Q: The target is an adhesin domain-containing protein from Bacteroidota, possibly just one domain of it.

Target sequence: MNILQIKSGKIEIRKDNGSLVRTIGNGDAVSADFNSDQSLVAITTVKGKVEIRKENGSLVRTIGNGDATNARWHGSDIAITTTKGKTELRKENDSLIRTL

Starting nanobody, numbered sequentially: QVQLVESGGGSVQAGGSLRLSCAASGSISNFWLVGWFRQAPGKEREGVAALLVEFDYAYYANSVKGRFTVSLDNAKNTVYLQMNSLKPEDTALYYCAATKNPRPGYLAPSIYDYWGQGTQVTVSA

Modelled complex:
Amino acid sequence: MNILQIKSGKIEIRKDNGSLVRTIGNGDAVSADFNSDQSLVAITTVKGKVEIRKENGSLVRTIGNGDATNARWHGSDIAITTTKGKTELRKENDSLIRTL
Amino acid sequence: QVQLVESGGGSVQAGGSLRLSCAASGSISNFWLVGWFRQAPGKEREGVAALLVEFDYAYYANSVKGRFTVSLDNAKNTVYLQMNSLKPEDTALYYCAATKNPRPGYLAPSIYDYWGQGTQVTVSA
């Protein structure tokens, strides 16, 4: 099982012994979270976008309303924390389930 | 100990401009966020703007987008809030706040650890 670290906006995927597997994203990350099987990463950018990427770094899609400050997987869905501190629960395809 | 000191408040007619300053006693580069908040009489303190210091990138409340601009002067250890096209509803005590800890919800007061004493902004009709 791999670990995500963010260093100066770069997302590093590392083995649990510390070895670097790869760096993903565009150097503008403020958070990153693996889904349950580590096939996908939810990334929040400096400009408030949420990017869903494959573990190899390929962009699958961008979701949310451009006001994200954090994004974490909730099962197959994504919980996005907005700039105001509210949580939006969204499907992977960006459909809004509810605002909490 | 970190201290934040706001200045630049005052009275201005609607449509006018003011520039607030937030001077830090320690290095401002050590903060994750520097935020501007305001509180009008009888209202809760609300987030106005927040600067992600490392990235020199700012977020704004919808009520001030396009009118207010945050900037950073690292050499002077100061964050500025330029307030243009001021409205009477912008009248409030304005606070500078900061945190060193990465936290989401950049415009929420609860995530900020250090607070200034505030500077009054009054906008007359």

A: All structures and binding outcomes here are predictions from modelled interfaces, not measurements.

Q: What does the first trial, p.Ile111Thr in the binder's CDR3, do? Ile111 has no steady hold on the target.

A: It outperforms the starting design in silico and is kept. Thr111 makes no lasting contact either, so the interface does not explain the gain.

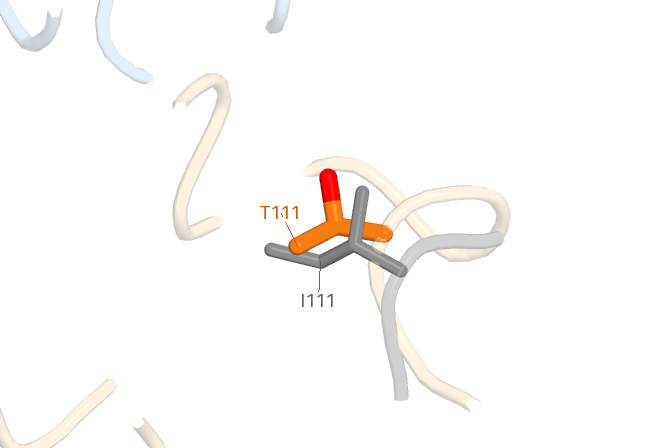
The p.Ile111Thr site, with no target residue near enough to draw; close-ups show old side chains gray, new ones orange and target residues blue. Each close-up shows one of several predicted models, with close polar atoms joined by dashes; the text counts only contacts that most of the models share.

Q: Next is p.Phe55Tyr + p.Tyr59Asn in CDR2. Phe55 rests on target Gly9, Val30 and Val46, while Tyr59 hydrogen-bonds to the backbone of target Val46 and Gly48 and leans on Thr83.

A: The pair underperforms the best design so far in silico. Tyr55 bonds to the target's Ala29 backbone but leaves Gly9. Asn59 still meets Thr83 but loses the backbone bonds, perhaps being too short. Either change could be responsible.

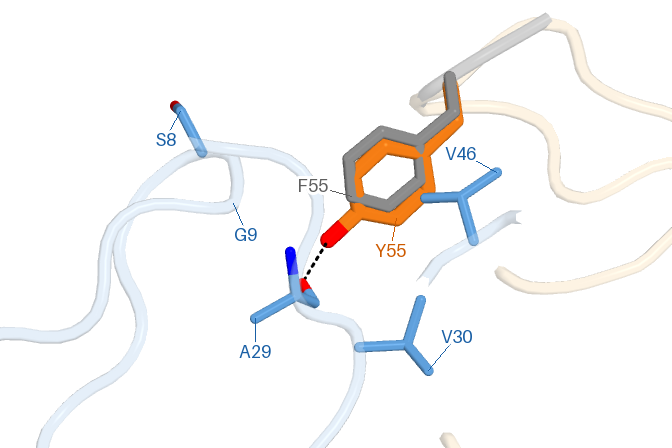
The p.Phe55Tyr change beside target Gly9, Ala29, Val30 and Val46.

Q: And p.Gly105Leu + p.Ala108Gly in CDR3? Gly105's backbone bonds to target Thr69, and Ala108 only grazes target Thr83, Lys84 and Gly85.

A: This also underperforms in silico. Leu105 lies against target Gly85, Gly108 has no steady partner, and the Thr69 bond passes to binder Pro104. Binder Tyr106 and Leu107 lose their backbone pairing with target Thr83, suggesting a displaced loop.

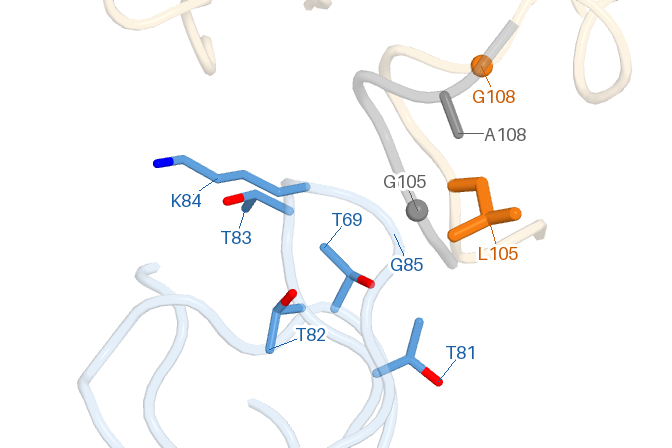
The p.Gly105Leu + p.Ala108Gly changes near target Thr69, Thr83, Lys84 and Gly85.

Q: What about p.Thr99Val + p.Asp113Glu, at CDR3 positions without stable target contacts?

A: In silico the pair outperforms the best design so far, and both changes carry forward. Neither new residue engages the target, so the contacts offer no explanation.

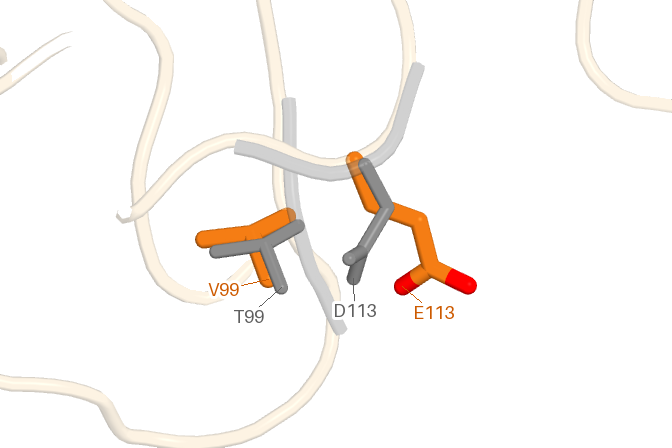
The p.Thr99Val + p.Asp113Glu changes, with no target residue close enough to draw.

Q: Then p.Asp56Asn + p.Glu113Asp alters CDR2 and restores the original residue at 113. Neither Asp56 nor Glu113 holds the target.

A: The result outperforms in silico and becomes the best design so far. Both positions remain out of steady contact, but binder Glu54 gains a hydrogen bond to target Ser8. Removing a neighboring negative charge may help Glu54 settle, though neither change is tested alone.

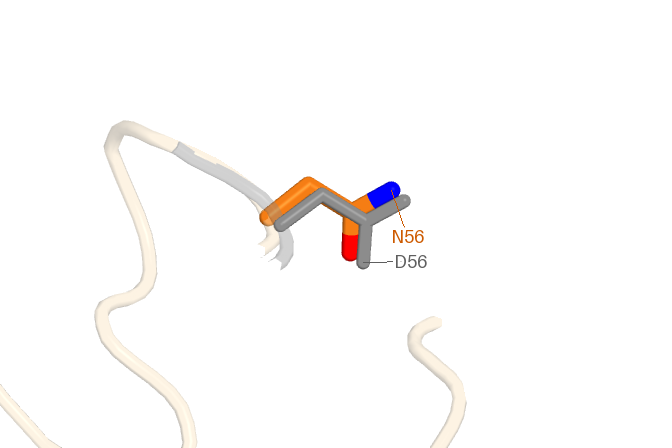
The p.Asp56Asn change, with no target residue within drawing range.

Q: In CDR2, Tyr57 sits against target Val46 and Lys47. How does p.Tyr57Trp fare?

A: It underperforms badly in silico. The complex cannot be modelled with confidence, so any reason is tentative, but the larger indole may not fit.

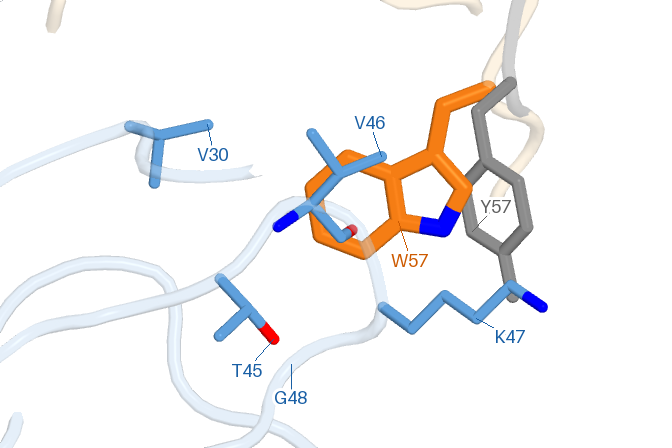
The p.Tyr57Trp variant laid onto the earlier design's pose, near target Val46 and Lys47.

Q: What happens with p.Gly105Thr, at the glycine whose backbone bonds to target Thr69?

A: It underperforms by a wide margin in silico. Thr105 merely brushes target Thr69 and Thr81. Binder Pro104 takes over the Thr69 bond but loses its packing on those threonines, and Tyr106 loses its backbone bond to target Thr83. The loop probably needs glycine's small size or backbone freedom.

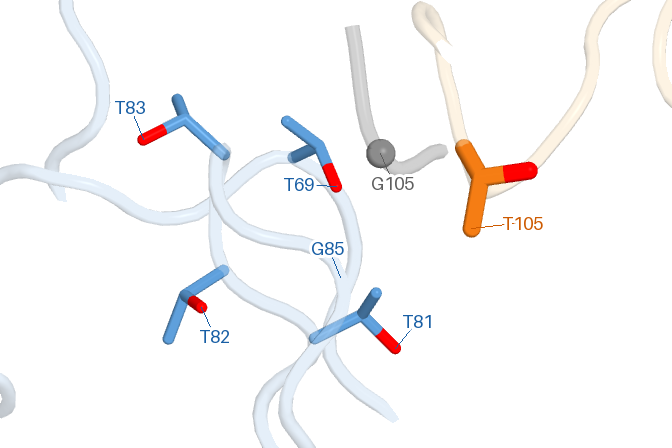
The p.Gly105Thr change near target Thr69, Thr81 and Thr83.

Q: And p.Trp32Val + p.Gly105Tyr? Trp32, in CDR1, covers target Val30, and Gly105 supplies that Thr69 bond.

A: In silico, the combination heavily underperforms, with no reliable docked structure. Lost cover over Val30 and crowding at 105 are both plausible causes.

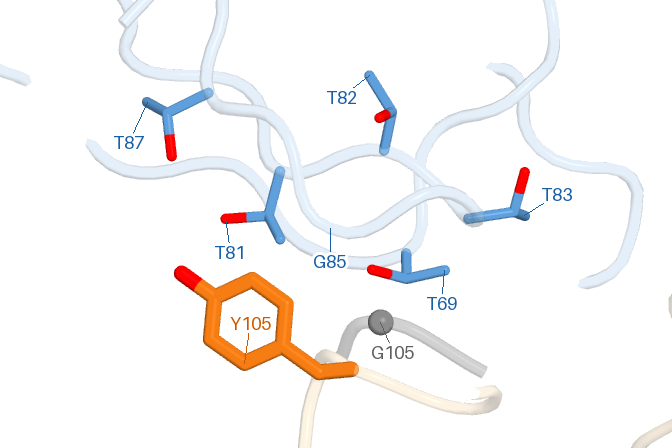
The p.Gly105Tyr change near target Thr69, Thr81, Thr83 and Gly85.

Q: With p.Pro104Phe + p.Gly105Ser, that glycine changes alongside the proline lying on target Thr69, Asn70 and Thr81. What follows?

A: The design greatly underperforms in silico. Phe104 meets target Ser31, Thr69 and Asn70 and bonds to Thr69 through its backbone, while Ser105 skims target Thr81 and Gly85. In CDR2, Leu52, Glu54 and Tyr59 lose their links to target Val46, Ser8 and Gly48 respectively, suggesting the whole binder shifts.

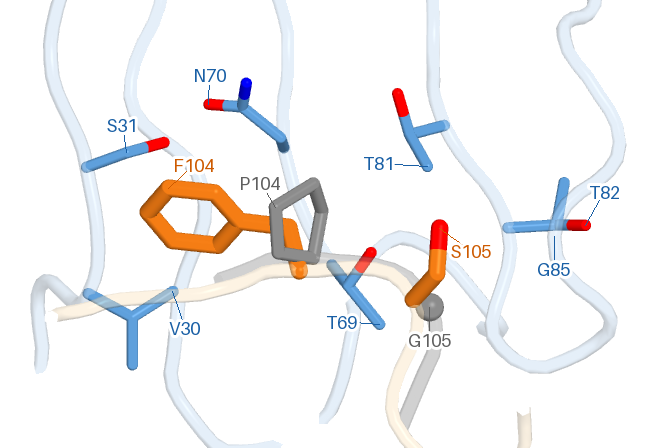
The p.Pro104Phe + p.Gly105Ser changes near target Ser31, Thr69, Asn70 and Thr81.

Q: How does p.Phe55Tyr do alone? Phe55 now contacts target Gly9 and Val46.

A: It sharply underperforms the best design so far in silico. Tyr55 keeps Val46 and again bonds to the target's Ala29 backbone, but Gly9 contact and the bond from binder Glu54 to target Ser8 disappear. The hydroxyl may pull the ring from a better seat.

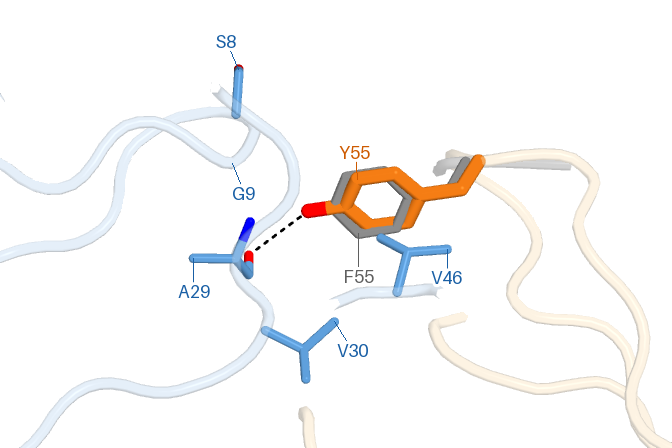
The p.Phe55Tyr change among target Ser8, Gly9, Ala29 and Val46.

Q: What of p.Pro104Gln, replacing the ring against target Thr69, Asn70 and Thr81?

A: It underperforms severely in silico. Gln104 retains those contacts and adds a hydrogen bond to Asn70, so contacts do not account for the loss. Proline may matter because it stiffens the loop.

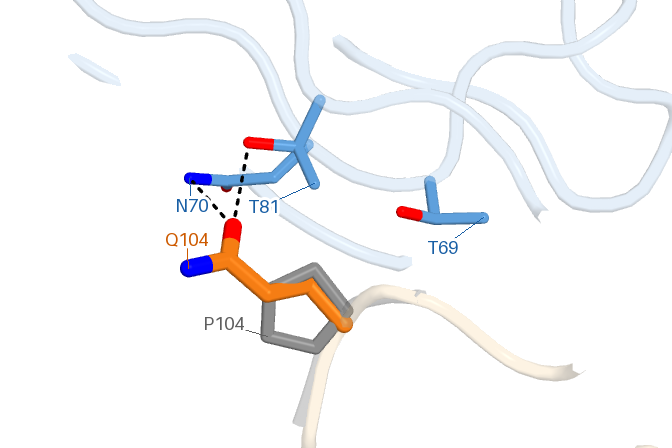
The p.Pro104Gln change beside target Thr69, Asn70 and Thr81.

Q: And p.Trp32Tyr, at the tryptophan over target Val30?

A: In silico, it underperforms by a long way. Tyr32 hardly reaches Val30, and binder Glu54 lets go of target Ser8. Covering this hydrophobic spot seems to take tryptophan's broad ring.

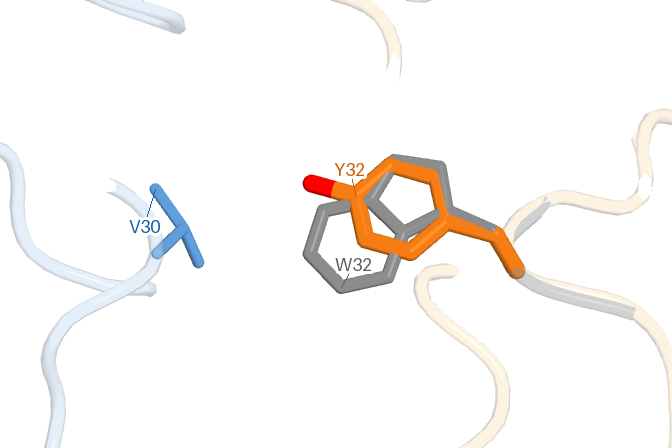
The p.Trp32Tyr change beside target Val30.

Q: What does p.Tyr57Leu do, given Tyr57's contacts with target Val46 and Lys47?

A: This variant underperforms heavily in silico. Leu57 keeps Val46 but misses Lys47, and binder Tyr59 loses its bond to target Gly48. Taken with the tryptophan result, this suggests a site suited to tyrosine's size and flat shape.

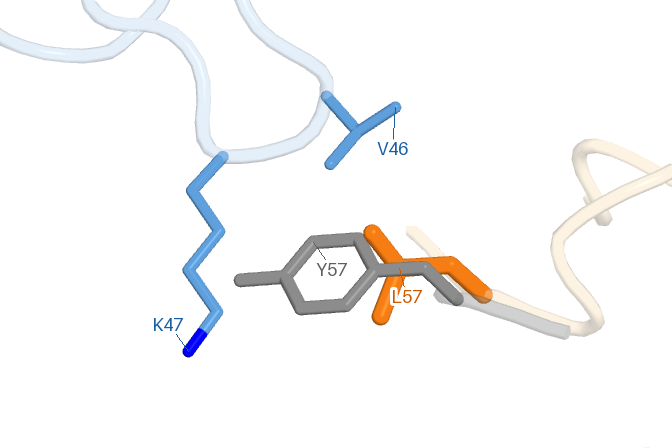
The p.Tyr57Leu change beside target Val46 and Lys47.

Q: Now p.Tyr59Arg. Tyr59 bonds to the backbone at target Val46 and Gly48 and touches Thr83.

A: It roughly matches the best design so far in silico and is not adopted. Arg59 bonds to the backbone of target Val46 and Ala68, giving up Gly48 and Thr83. A long hydrogen-bond donor may be enough here. The bond from binder Glu54 to target Ser8 also goes, so it appears dispensable.

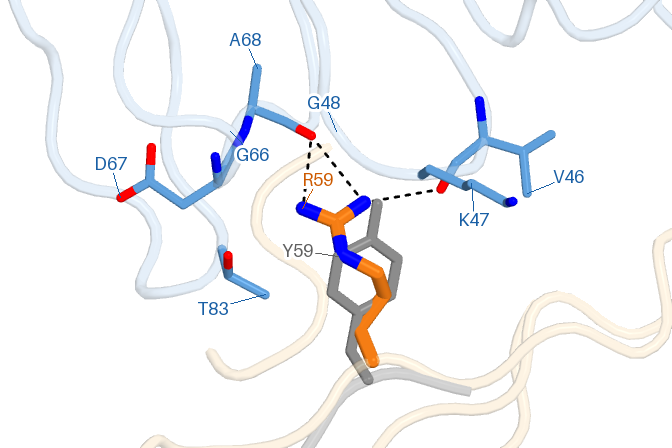
The p.Tyr59Arg change near target Val46, Gly48, Ala68 and Thr83.

Q: How about p.Leu52Phe + p.Pro104Ile? Leu52, in CDR2, touches target Val46, and Pro104 rests on target Thr69, Asn70 and Thr81.

A: Together they underperform drastically in silico, and the binder's placement is uncertain. Extra bulk at 52 or the missing proline could be the cause.

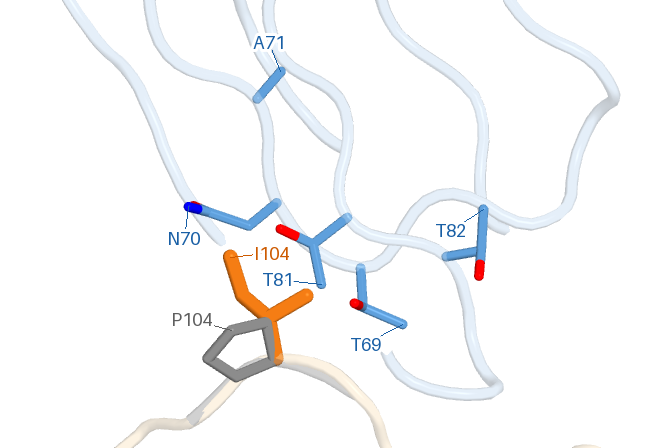
The p.Pro104Ile change, with the variant laid onto the earlier design's pose, near target Thr69, Asn70 and Thr81.

Q: And p.Trp32Ile + p.Glu54Ile, where Trp32 covers target Val30 and Glu54 bonds to target Ser8?

A: The pair underperforms substantially in silico. Ile32 has no steady contact, and Ile54 just grazes Ser8. Binder Leu52 leaves target Val46, and Tyr59 leaves target Gly48 and Thr83. Losing tryptophan fits the earlier pattern, but its share is not isolated.

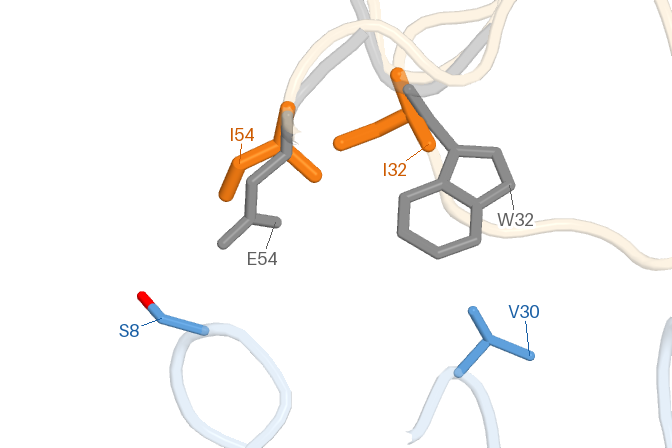
The p.Trp32Ile + p.Glu54Ile changes near target Val30 and Ser8.

Q: Which design is best overall?

A: The one carrying p.Asp56Asn + p.Thr99Val + p.Ile111Thr, which far outperforms the start in silico and has a confidently predicted interface.

Final sequence: QVQLVESGGGSVQAGGSLRLSCAASGSISNFWLVGWFRQAPGKEREGVAALLVEFNYAYYANSVKGRFTVSLDNAKNTVYLQMNSLKPEDTALYYCAAVKNPRPGYLAPSTYDYWGQGTQVTVSA

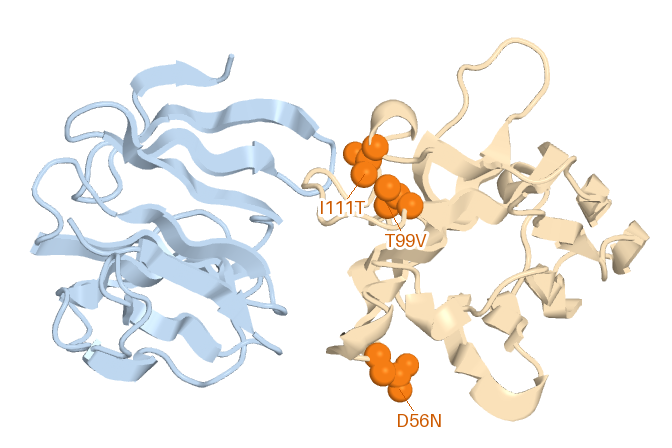
The final complex, with the target pale blue, the binder pale orange and side chains differing from the start as orange spheres.

Q: What does this target want from a binder?

A: The predictions favor a broad tryptophan at binder position 32 over target Val30. Around target Val46, they favor phenylalanine at 55, tyrosine at 57 and a long donor at 59, tyrosine or arginine, that reaches the target backbone. Leu52 also sits there, though it is never varied alone.

In CDR3, they favor rigid Pro104 and small Gly105 beside target Thr69, apparently positioning Tyr106 and Leu107 to pair with the Thr83 backbone.

They disfavor shrinking 32, resizing 57, replacing 104 or 105, and adding a hydroxyl at 55; an extra hydrogen bond does not guarantee improvement. The predicted gains all come from positions without steady target contact, with the contacting side chains left intact.